Mutating a nanobody against the Copine-C C2 domain

Target, the C2 domain of Dictyostelium discoideum Copine-C: VTGKIEISAEEICQTNHHIFLSAEGIGLDKKDLFSSDPYYKIYKTNPNGEQLLVFQSIVIKSNVNPLWPELHMELEKFNGGDMFRELLIEVYDYDSIGAHDLIGITRTTTDAILRGVIEYPLIN

Starting nanobody binder, numbered sequentially along the chain: QVQLVESGGGLVQPGGRLRLSCAASGFTFSLYSMQWYRQSPGTERELVAAITTIRGKTDYGDSVKGRFTISRDNAKTTVYLEMNSLKPEDTATYYCSAHKEVDQYWGRGTQVTVSS

In silico complex, binder last:
């Protein structure tokens, strides 16, 4: 376990369904000697097995407990309209020079994250 | 063509105030979260403040919390940073940033210098 990611989300329906999602990292492992500069990516797994990137957060410098700004997007883009669509969440340590280091991953669904504030262990 | 243009920087004494502005064009401003970053020579760029799209939720770096305020005006496609109680440690180039989904755009920056 290389840390945790805590997620809360809200669905709002107007003309189209929208999701608002907040994420916080907890105790993220450092990958270099100085500090963690974490960001996260969310992928949806399409029916053909492909994983498509739907969101990439901003980087928060020097913080192993980052609180990322709330994201907002149409639900159709986020999960393809399927509340049980697998979502892959990858948390990275930003490196301005080389490839960014993977801190860990977790898997969830829109249905799960809408049920309440949930902490997910990150596995690497 | 996306443009983010910062203004309002300058030289100010410790304890002083400044207001930075970032005028945005070339994208649908109301759909983007907006951020201010800063960078001093020899350091990495760090997040100073962020404001979300529709709900306008704000977040701040620990060193500026309580002293700086981010706000946005979607009608003017402009994001602001009110800086109070300025310290020499706040001396940096301040950059405006816009983020949506997988895209992030940057301005060229404006210099803030806090010195006697």
């Amino acid at each position: 376990v290389t840390g945790k990611i805590e997620i809360s989300a809200e669905e709002i329906c107007q003309t189209n369904h929208h999701i608002f999602l907040s994420a916080e990292g907890i105790g993220l492992d450092k990958k270099d000697l100085f500090s963690s500069d974490p960001y996260y990516k969310i992928y949806k797994t399409n029916p053909n097995g492909e994983q498509l990137l739907v969101f990439q957060s901003i980087v928060i410098k020097s913080n192993v407990n980052p609180l990322w700004p709330e994201l907002h997007m149409e639900l159709e883009k986020f999960n393809g309209g399927d509340m049980f669509r697998e979502l892959l969440i990858e948390v990275y340590d930003y490196d301005s020079i080389g490839a960014h280091d993977l801190i860990g991953i977790t898997r969830t669904t829109t249905d799960a994250i809408l049920r309440g504030v949930i902490e997910y262990p990150l596995i690497n | 063509q996306v443009q983010l243009v910062e203004s309002g920087g300058g030289l100010v004494q410790p304890g002083g105030r400044l207001r930075l502005s970032c005028a945005a064009s070339g994208f649908t401003f109301s759909l983007y979260s907006m951020q201010w970053y800063r960078q001093s020579p020899g350091t990495e760029r760090e997040l100073v403040a962020a404001i979300t799209t529709i709900r306008g939720k704000t977040d701040y770096g620990d060193s500026v919390k309580g002293r700086f305020t981010i706000s946005r005006d979607n009608a003017k496609t402009t994001v602001y940073l009110e800086m109070n109680s300025l310290k020499p440690e706040d001396t940096a180039t301040y950059y405006c940033s816009a983020h949506k989904e997988v895209d992030q755009y940057w301005g060229r920056g404006t210099q803030v210098t806090v010195s006697s």

All structures and binding effects here are computed predictions, not measurements.

Trial 1. What would you expect from Arg55Thr + Asp59Ser + Glu101Asp? In the binder's CDR2, Arg55 forms salt bridges with target Glu10 and Glu70 and packs against Phe20, while Asp59 grazes target Leu67 and Pro69. In CDR3, Glu101 pairs backbones with target Gln56, touches Met73 and forms a salt bridge with Lys77.

Result: Expect much weaker binding than the starting design's. No reliable pose emerges. Losing arginine's charge is a plausible cause, though no mutation is isolated.

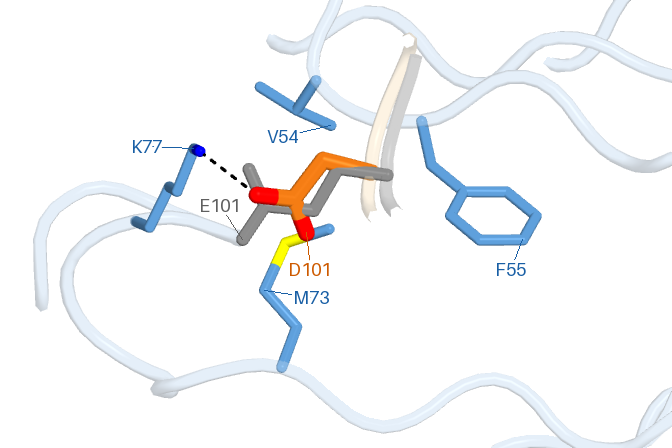
Glu101Asp near target Met73 and Lys77, with the old side chain gray, the new one orange and target residues blue. Dashes in these pictures mark polar contacts in a single prediction; the text counts only contacts that most of the models share.

Trial 2. Is Ile54Leu + Arg55Lys + Glu101Arg likely to strengthen binding? Ile54, in CDR2, rests against target His72; Arg55 and Glu101 hold their salt bridges.

Result: No, it probably weakens it greatly, and the model cannot settle on a pose. Putting a positive charge opposite target Lys77 may contribute.

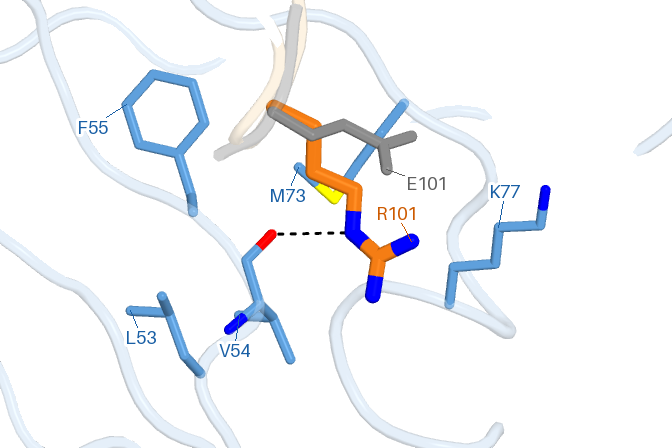
Glu101Arg near target Phe55, Met73 and Lys77.

Trial 3. How does Ile54Trp alone, replacing the side chain against target His72, alter the interaction?

Result: The predicted interaction is essentially unaltered. Tryptophan covers target Gln14, His18, Phe20 and His72, but binder His99 loses contact with target Ser57, perhaps offsetting the gain. The starting design remains the current lead.

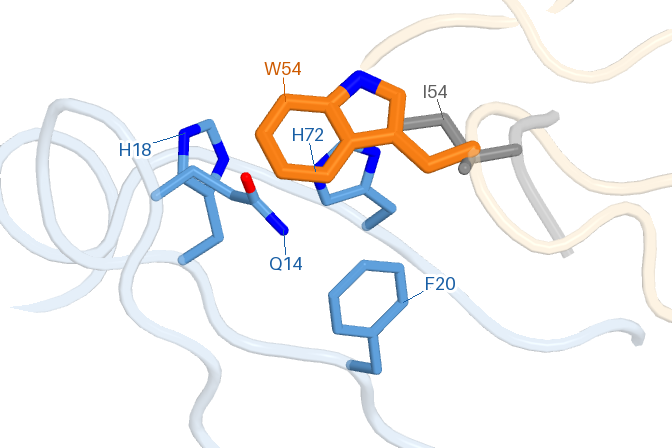
Ile54Trp with target Gln14, His18, Phe20 and His72.

Trial 4. Is binding better after Lys57Arg + His99Gln + Glu101Gly, or not? CDR2's Lys57 forms a salt bridge with target Glu70. CDR3's His99 packs against target Phe55, Ser57 and Ile58 and hydrogen-bonds to the Gln56 backbone. Glu101 pairs with target Lys77.

Result: Not better; it is predicted to be far worse, with no dependable pose. Removing both a ring and a charge may loosen CDR3's grip.

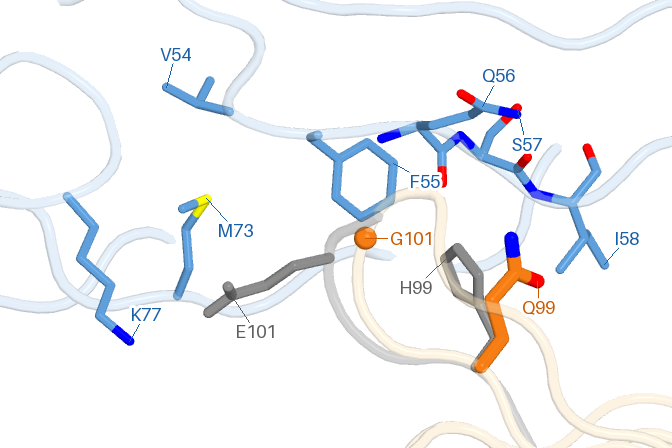
His99Gln + Glu101Gly near target Phe55, Gln56 and Lys77, with the variant laid onto the earlier pose.

Trial 5. What would you expect from His99Ser alone, at the contact with target Phe55 through Ile58?

Result: Expect much weaker binding, with no convincing placement. Serine is probably too short to reproduce histidine's packing and hydrogen bond.

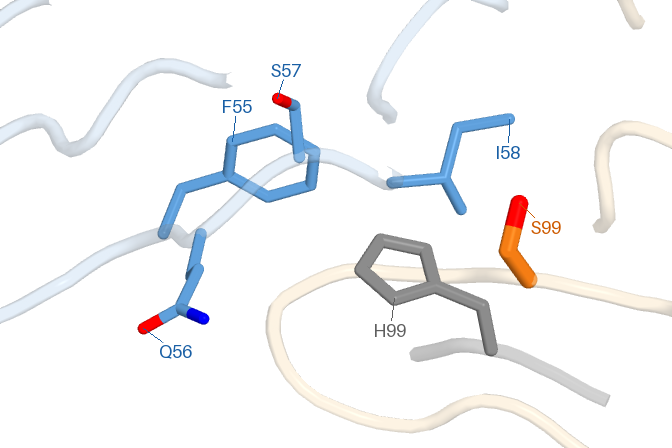
His99Ser beside target Phe55, Gln56, Ser57 and Ile58.

Trial 6. Is Thr53Ser likely to strengthen binding? This CDR2 threonine only brushes target His72.

Result: Yes, likely, and the variant becomes the current lead. Serine makes just as little contact, but neighboring Ile54 now reaches target Phe20, suggesting an indirect effect on how the loop sits.

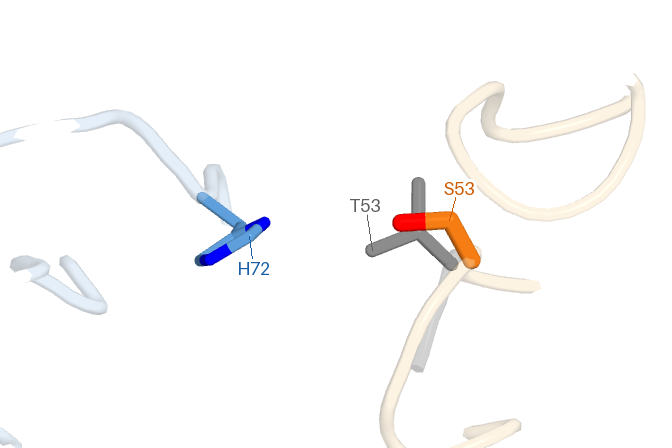
Thr53Ser near target His72.

Trial 7. How does Arg55Phe + Asp59Ser alter the interaction? Arg55 bridges target Glu10 and Glu70, while Asp59 skims target Leu67.

Result: The predicted interaction is greatly diminished, and no pose is trustworthy. Phenylalanine cannot pair with glutamates, a likely cause, although Asp59Ser accompanies the loss of arginine here as in trial 1.

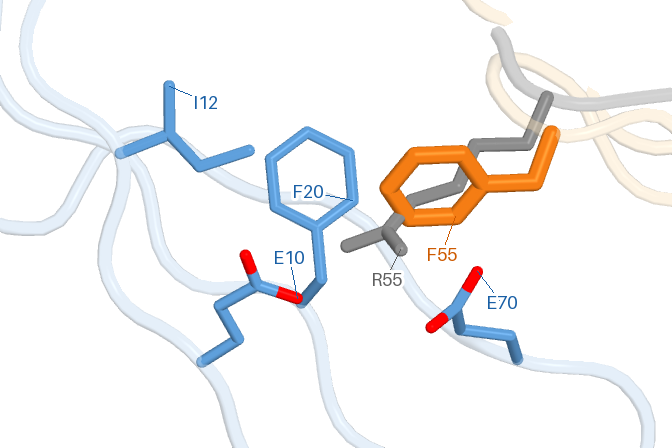
Arg55Phe among target Glu10, Ile12, Phe20 and Glu70.

Trial 8. Is binding better after Gln35Val + Ser53Leu, or not? CDR1's Gln35 lies against target Ile58, and Ser53 hardly meets target His72.

Result: Not better; the prediction is far worse. Without a reliable pose, the contacts cannot say which mutation is responsible.

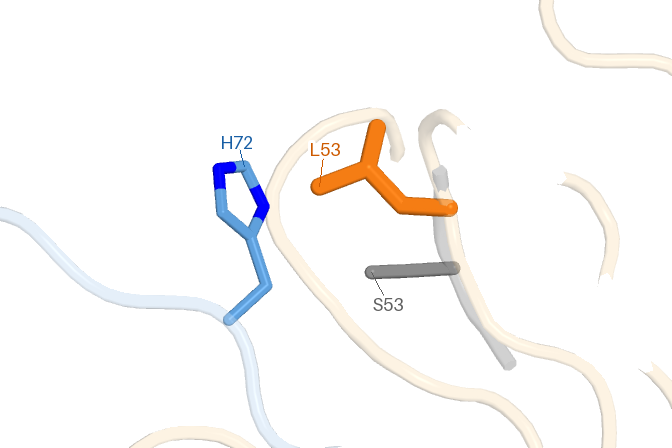
Ser53Leu near target His72.

Trial 9. What would you expect from Thr52Asn + Ile54Leu + His99Phe? CDR2's Thr52 touches target Glu70, and Ile54 touches target Phe20 and His72. His99 contacts target Phe55, Ile58 and the Gln56 backbone.

Result: Expect much weaker binding; the pose is again uncertain. Phenylalanine keeps a ring but lacks histidine's hydrogen-bonding nitrogens, one possible explanation.

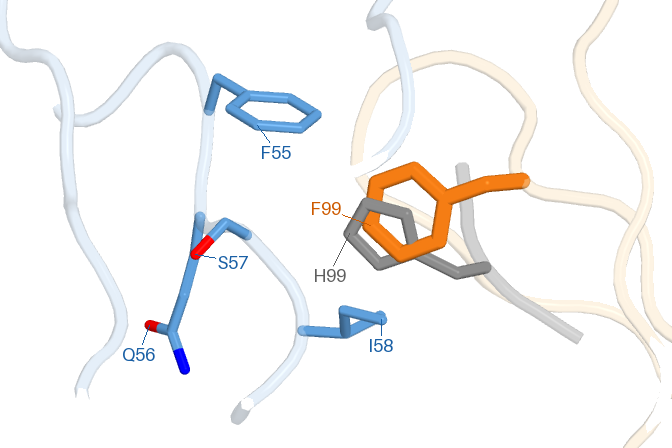
His99Phe beside target Phe55, Gln56 and Ile58.

Trial 10. Is Thr52Ser + Lys57Arg + Glu101Asp likely to strengthen binding? Thr52 and Lys57 both pack against target Glu70, Lys57 with a salt bridge, and Glu101 meets target Gln56, Met73 and Lys77.

Result: No, it probably weakens it greatly. Both salt bridges survive, and Asp101 keeps glutamate's contacts, but Ser52 and Arg57 lose the close packing on target Glu70. Matching charges alone appears insufficient.

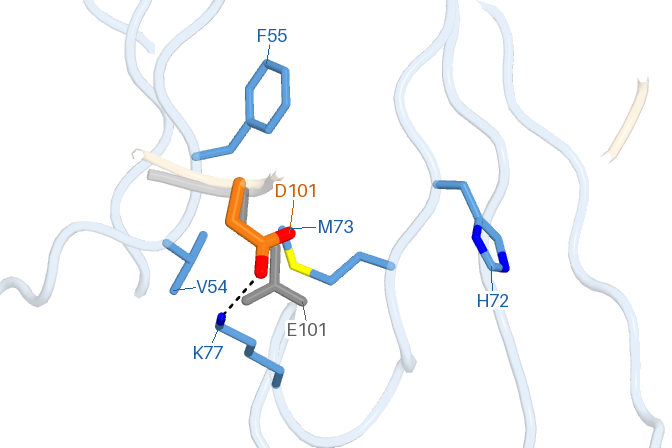
Glu101Asp near target Met73 and Lys77.

Trial 11. How does Thr52Val + Asp59Met alter the interaction? Thr52 rests on target Glu70, and Asp59 grazes target Leu67.

Result: The predicted interaction is enhanced, making this the current lead, with Ser53 retained. Val52 keeps the Glu70 contact, and both new residues pack against target Pro69. Nonpolar side chains plausibly suit proline's hydrocarbon ring, though their contributions cannot be separated.

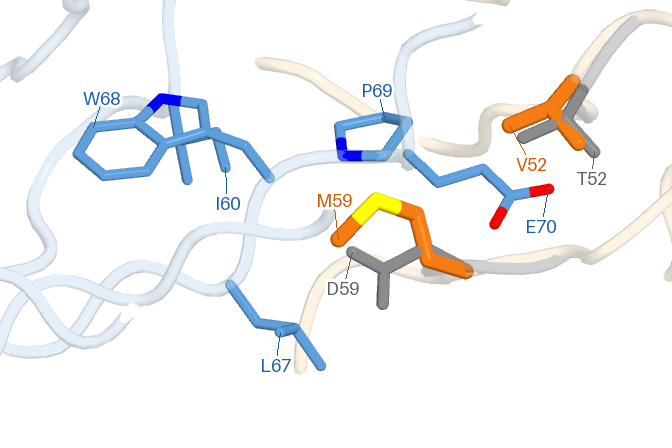
Thr52Val + Asp59Met near target Leu67, Pro69 and Glu70.

Trial 12. Is binding better after Ile54Trp in this background, or not? Ile54 now contacts target Phe20 and His72.

Result: Not better; it is predicted to be far worse. Tryptophan adds target Gln14, but binder framework Tyr37 loses its hydrogen bond to the target Val59 backbone, and His99 leaves target Ser57. Given the neutral outcome in trial 3, the ring's fit seems to depend on its CDR2 neighbors.

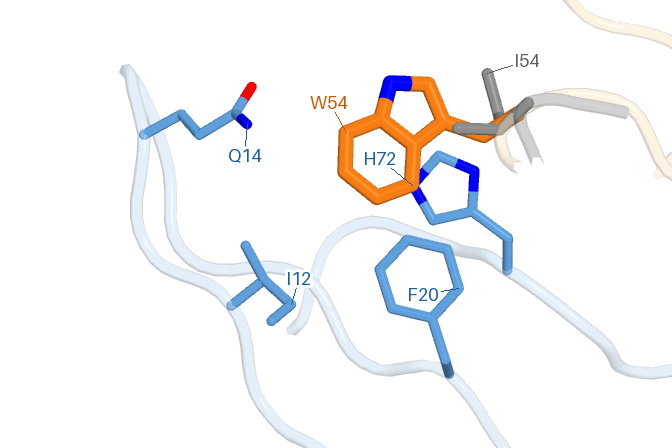
Ile54Trp with target Gln14, Phe20 and His72.

Trial 13. What would you expect from Ile54Asp, at the same contact with target Phe20 and His72?

Result: Expect much weaker binding. Aspartate still touches Phe20 and hydrogen-bonds to His72, but that probably fails to repay the cost of drawing a charge out of water against an aromatic ring.

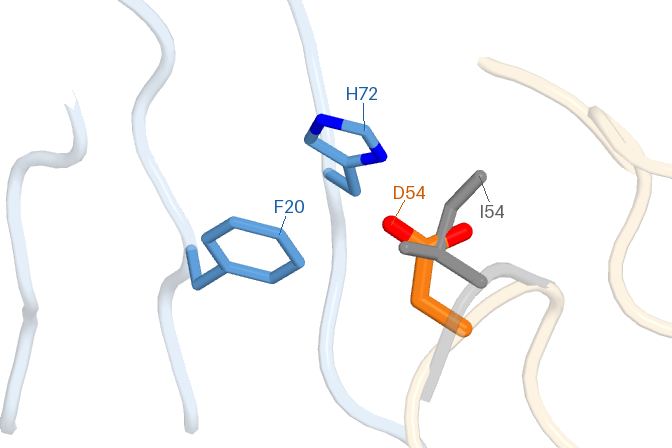
Ile54Asp beside target Phe20 and His72.

Trial 14. Is Ile54Trp + Met59Asp + Lys100Arg likely to strengthen binding? Ile54 touches target Phe20 and His72, Met59 covers target Pro69, and CDR3's Lys100 sits near the like charge of target Lys77.

Result: No, it probably weakens it greatly. Trp54 adds target Gln14, but Asp59 scarcely reaches Pro69 and Arg100 remains near Lys77. Val52 and Lys57 lose packing on target Pro69 and Glu70, and Tyr37's hydrogen bond disappears, suggesting a poorer overall fit.

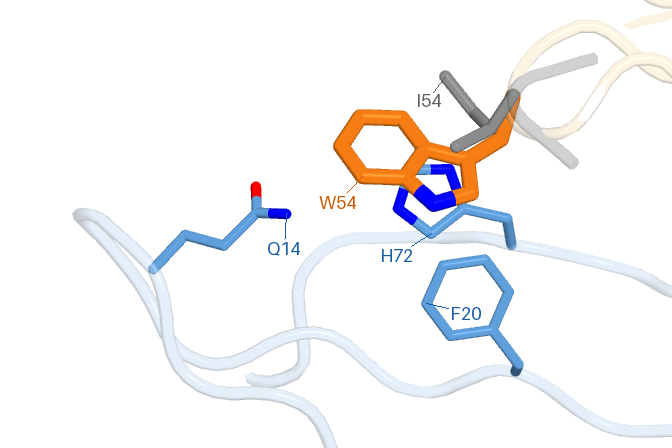
Ile54Trp with target Gln14, Phe20 and His72.

Trial 15. How does Ile54Trp + Lys100Arg alter the interaction? Ile54 starts against target Phe20 and His72, and Lys100 near target Lys77.

Result: The predicted interaction is greatly diminished even with Met59 kept. Neither new residue finds an extra partner, and Lys57 stops packing against target Glu70. The added bulk may simply displace CDR2.

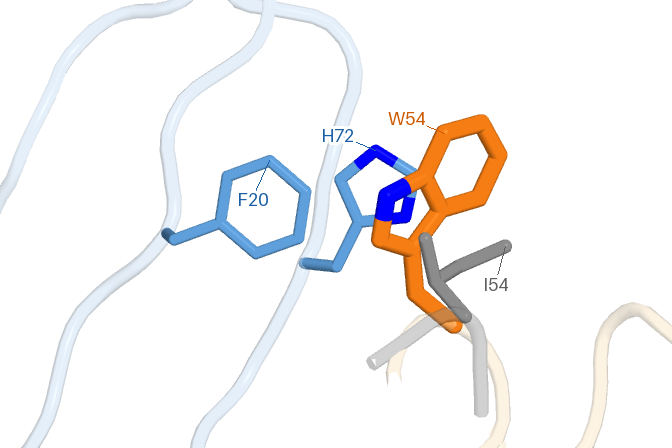
Ile54Trp against target Phe20 and His72.

Trial 16. Is binding better after Ser53Ile + Met59Asp + Lys100Arg, or not? Ser53 has no lasting target contact, Met59 lies on target Pro69, and Lys100 is near target Lys77.

Result: Not better; the prediction is far worse. Ile53 finds no steady partner, Arg100 stays near Lys77, and Asp59 only skims the target's Pro69 loop. Binder Ala50 gains Pro69 as Val52 loses it, while Lys57's salt bridge and Tyr37's hydrogen bond vanish. An acid near target Glu70 may be partly responsible.

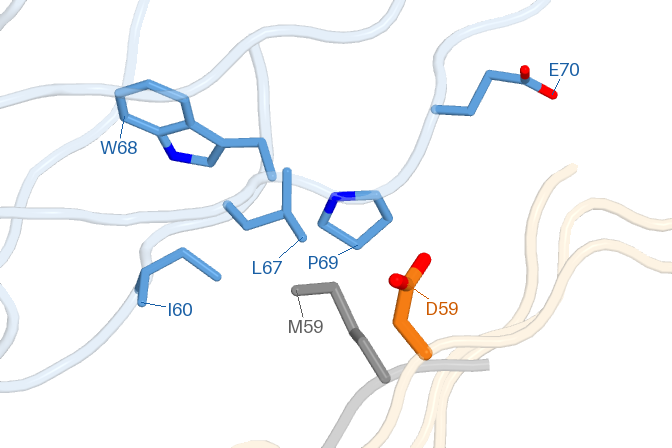
Met59Asp near target Leu67, Pro69 and Glu70.

Trial 17. What would you expect from Val102Tyr? This CDR3 valine sits against target Leu53, Val54 and Phe55.

Result: Expect much weaker binding. The binder adopts a different pose, with tyrosine touching target Phe55 and hydrogen-bonding to the Gln56 backbone. The ring is probably too large for valine's place.

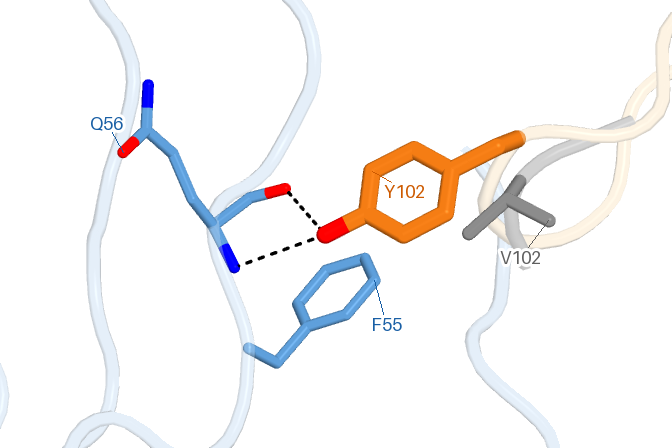
Val102Tyr near target Phe55 and Gln56, with the old binder laid onto the new pose.

Trial 18. Is Ser53Ile + Ile54Trp + Lys100Arg likely to strengthen binding? Ser53 lacks a steady partner, Ile54 meets target Phe20 and His72, and Lys100 neighbors target Lys77.

Result: Yes, likely, and this becomes the current lead. Trp54 adds target His18, and Arg100, though still near Lys77, forms a salt bridge with target Glu74. Val52 gains target Phe20 and His72, and Ala50 gains Pro69. Gln35 and framework Glu46 lose their contacts with target Ile58 and Lys61, and Tyr37 loses its hydrogen bond. Only Ser53Ile separates this from trial 15. Since Ile53 has no steady target contact, it may act by positioning the loop for its neighbors.

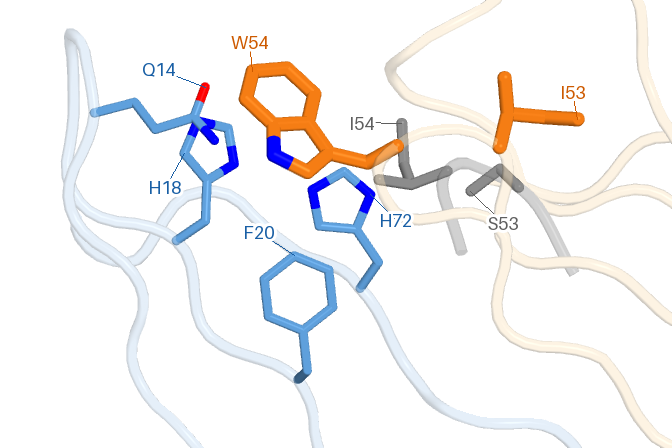
Ser53Ile + Ile54Trp near target His18, Phe20 and His72.

The best design overall carries Thr52Val + Thr53Ile + Ile54Trp + Asp59Met + Lys100Arg and is predicted, in a confident pose, to bind far better than the start: QVQLVESGGGLVQPGGRLRLSCAASGFTFSLYSMQWYRQSPGTERELVAAIVIWRGKTMYGDSVKGRFTISRDNAKTTVYLEMNSLKPEDTATYYCSAHREVDQYWGRGTQVTVSS

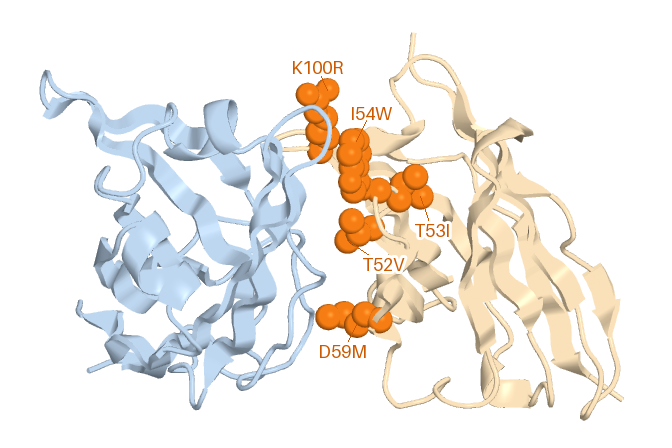
The final complex, with the target pale blue, the binder pale orange and side chains that differ from the start as orange spheres.

The predictions favor a CDR2 that combines nonpolar packing with positive charge. Binder Val52 and Trp54 cover the target's aromatic patch around Phe20 and His72, while Met59, Ala50 and framework Leu47 pack around target Pro69. Arg55 and Lys57 pair with the acidic site formed by target Glu10 and Glu70. Tryptophan is favored only in combination, here with Ile53 and Arg100.

In CDR3, the predictions favor His99 against target Phe55 through Ile58, Glu101 pairing with target Gln56 and Lys77, a compact Val102 against target Leu53 and Phe55, and Arg100 where it can reach target Glu74. They argue against aspartate at binder position 54, serine at 99 and tyrosine at 102. Returning position 59 to aspartate, or replacing Arg55, Lys57 or Glu101, also looks unfavorable, though those mutations were only tried in combination.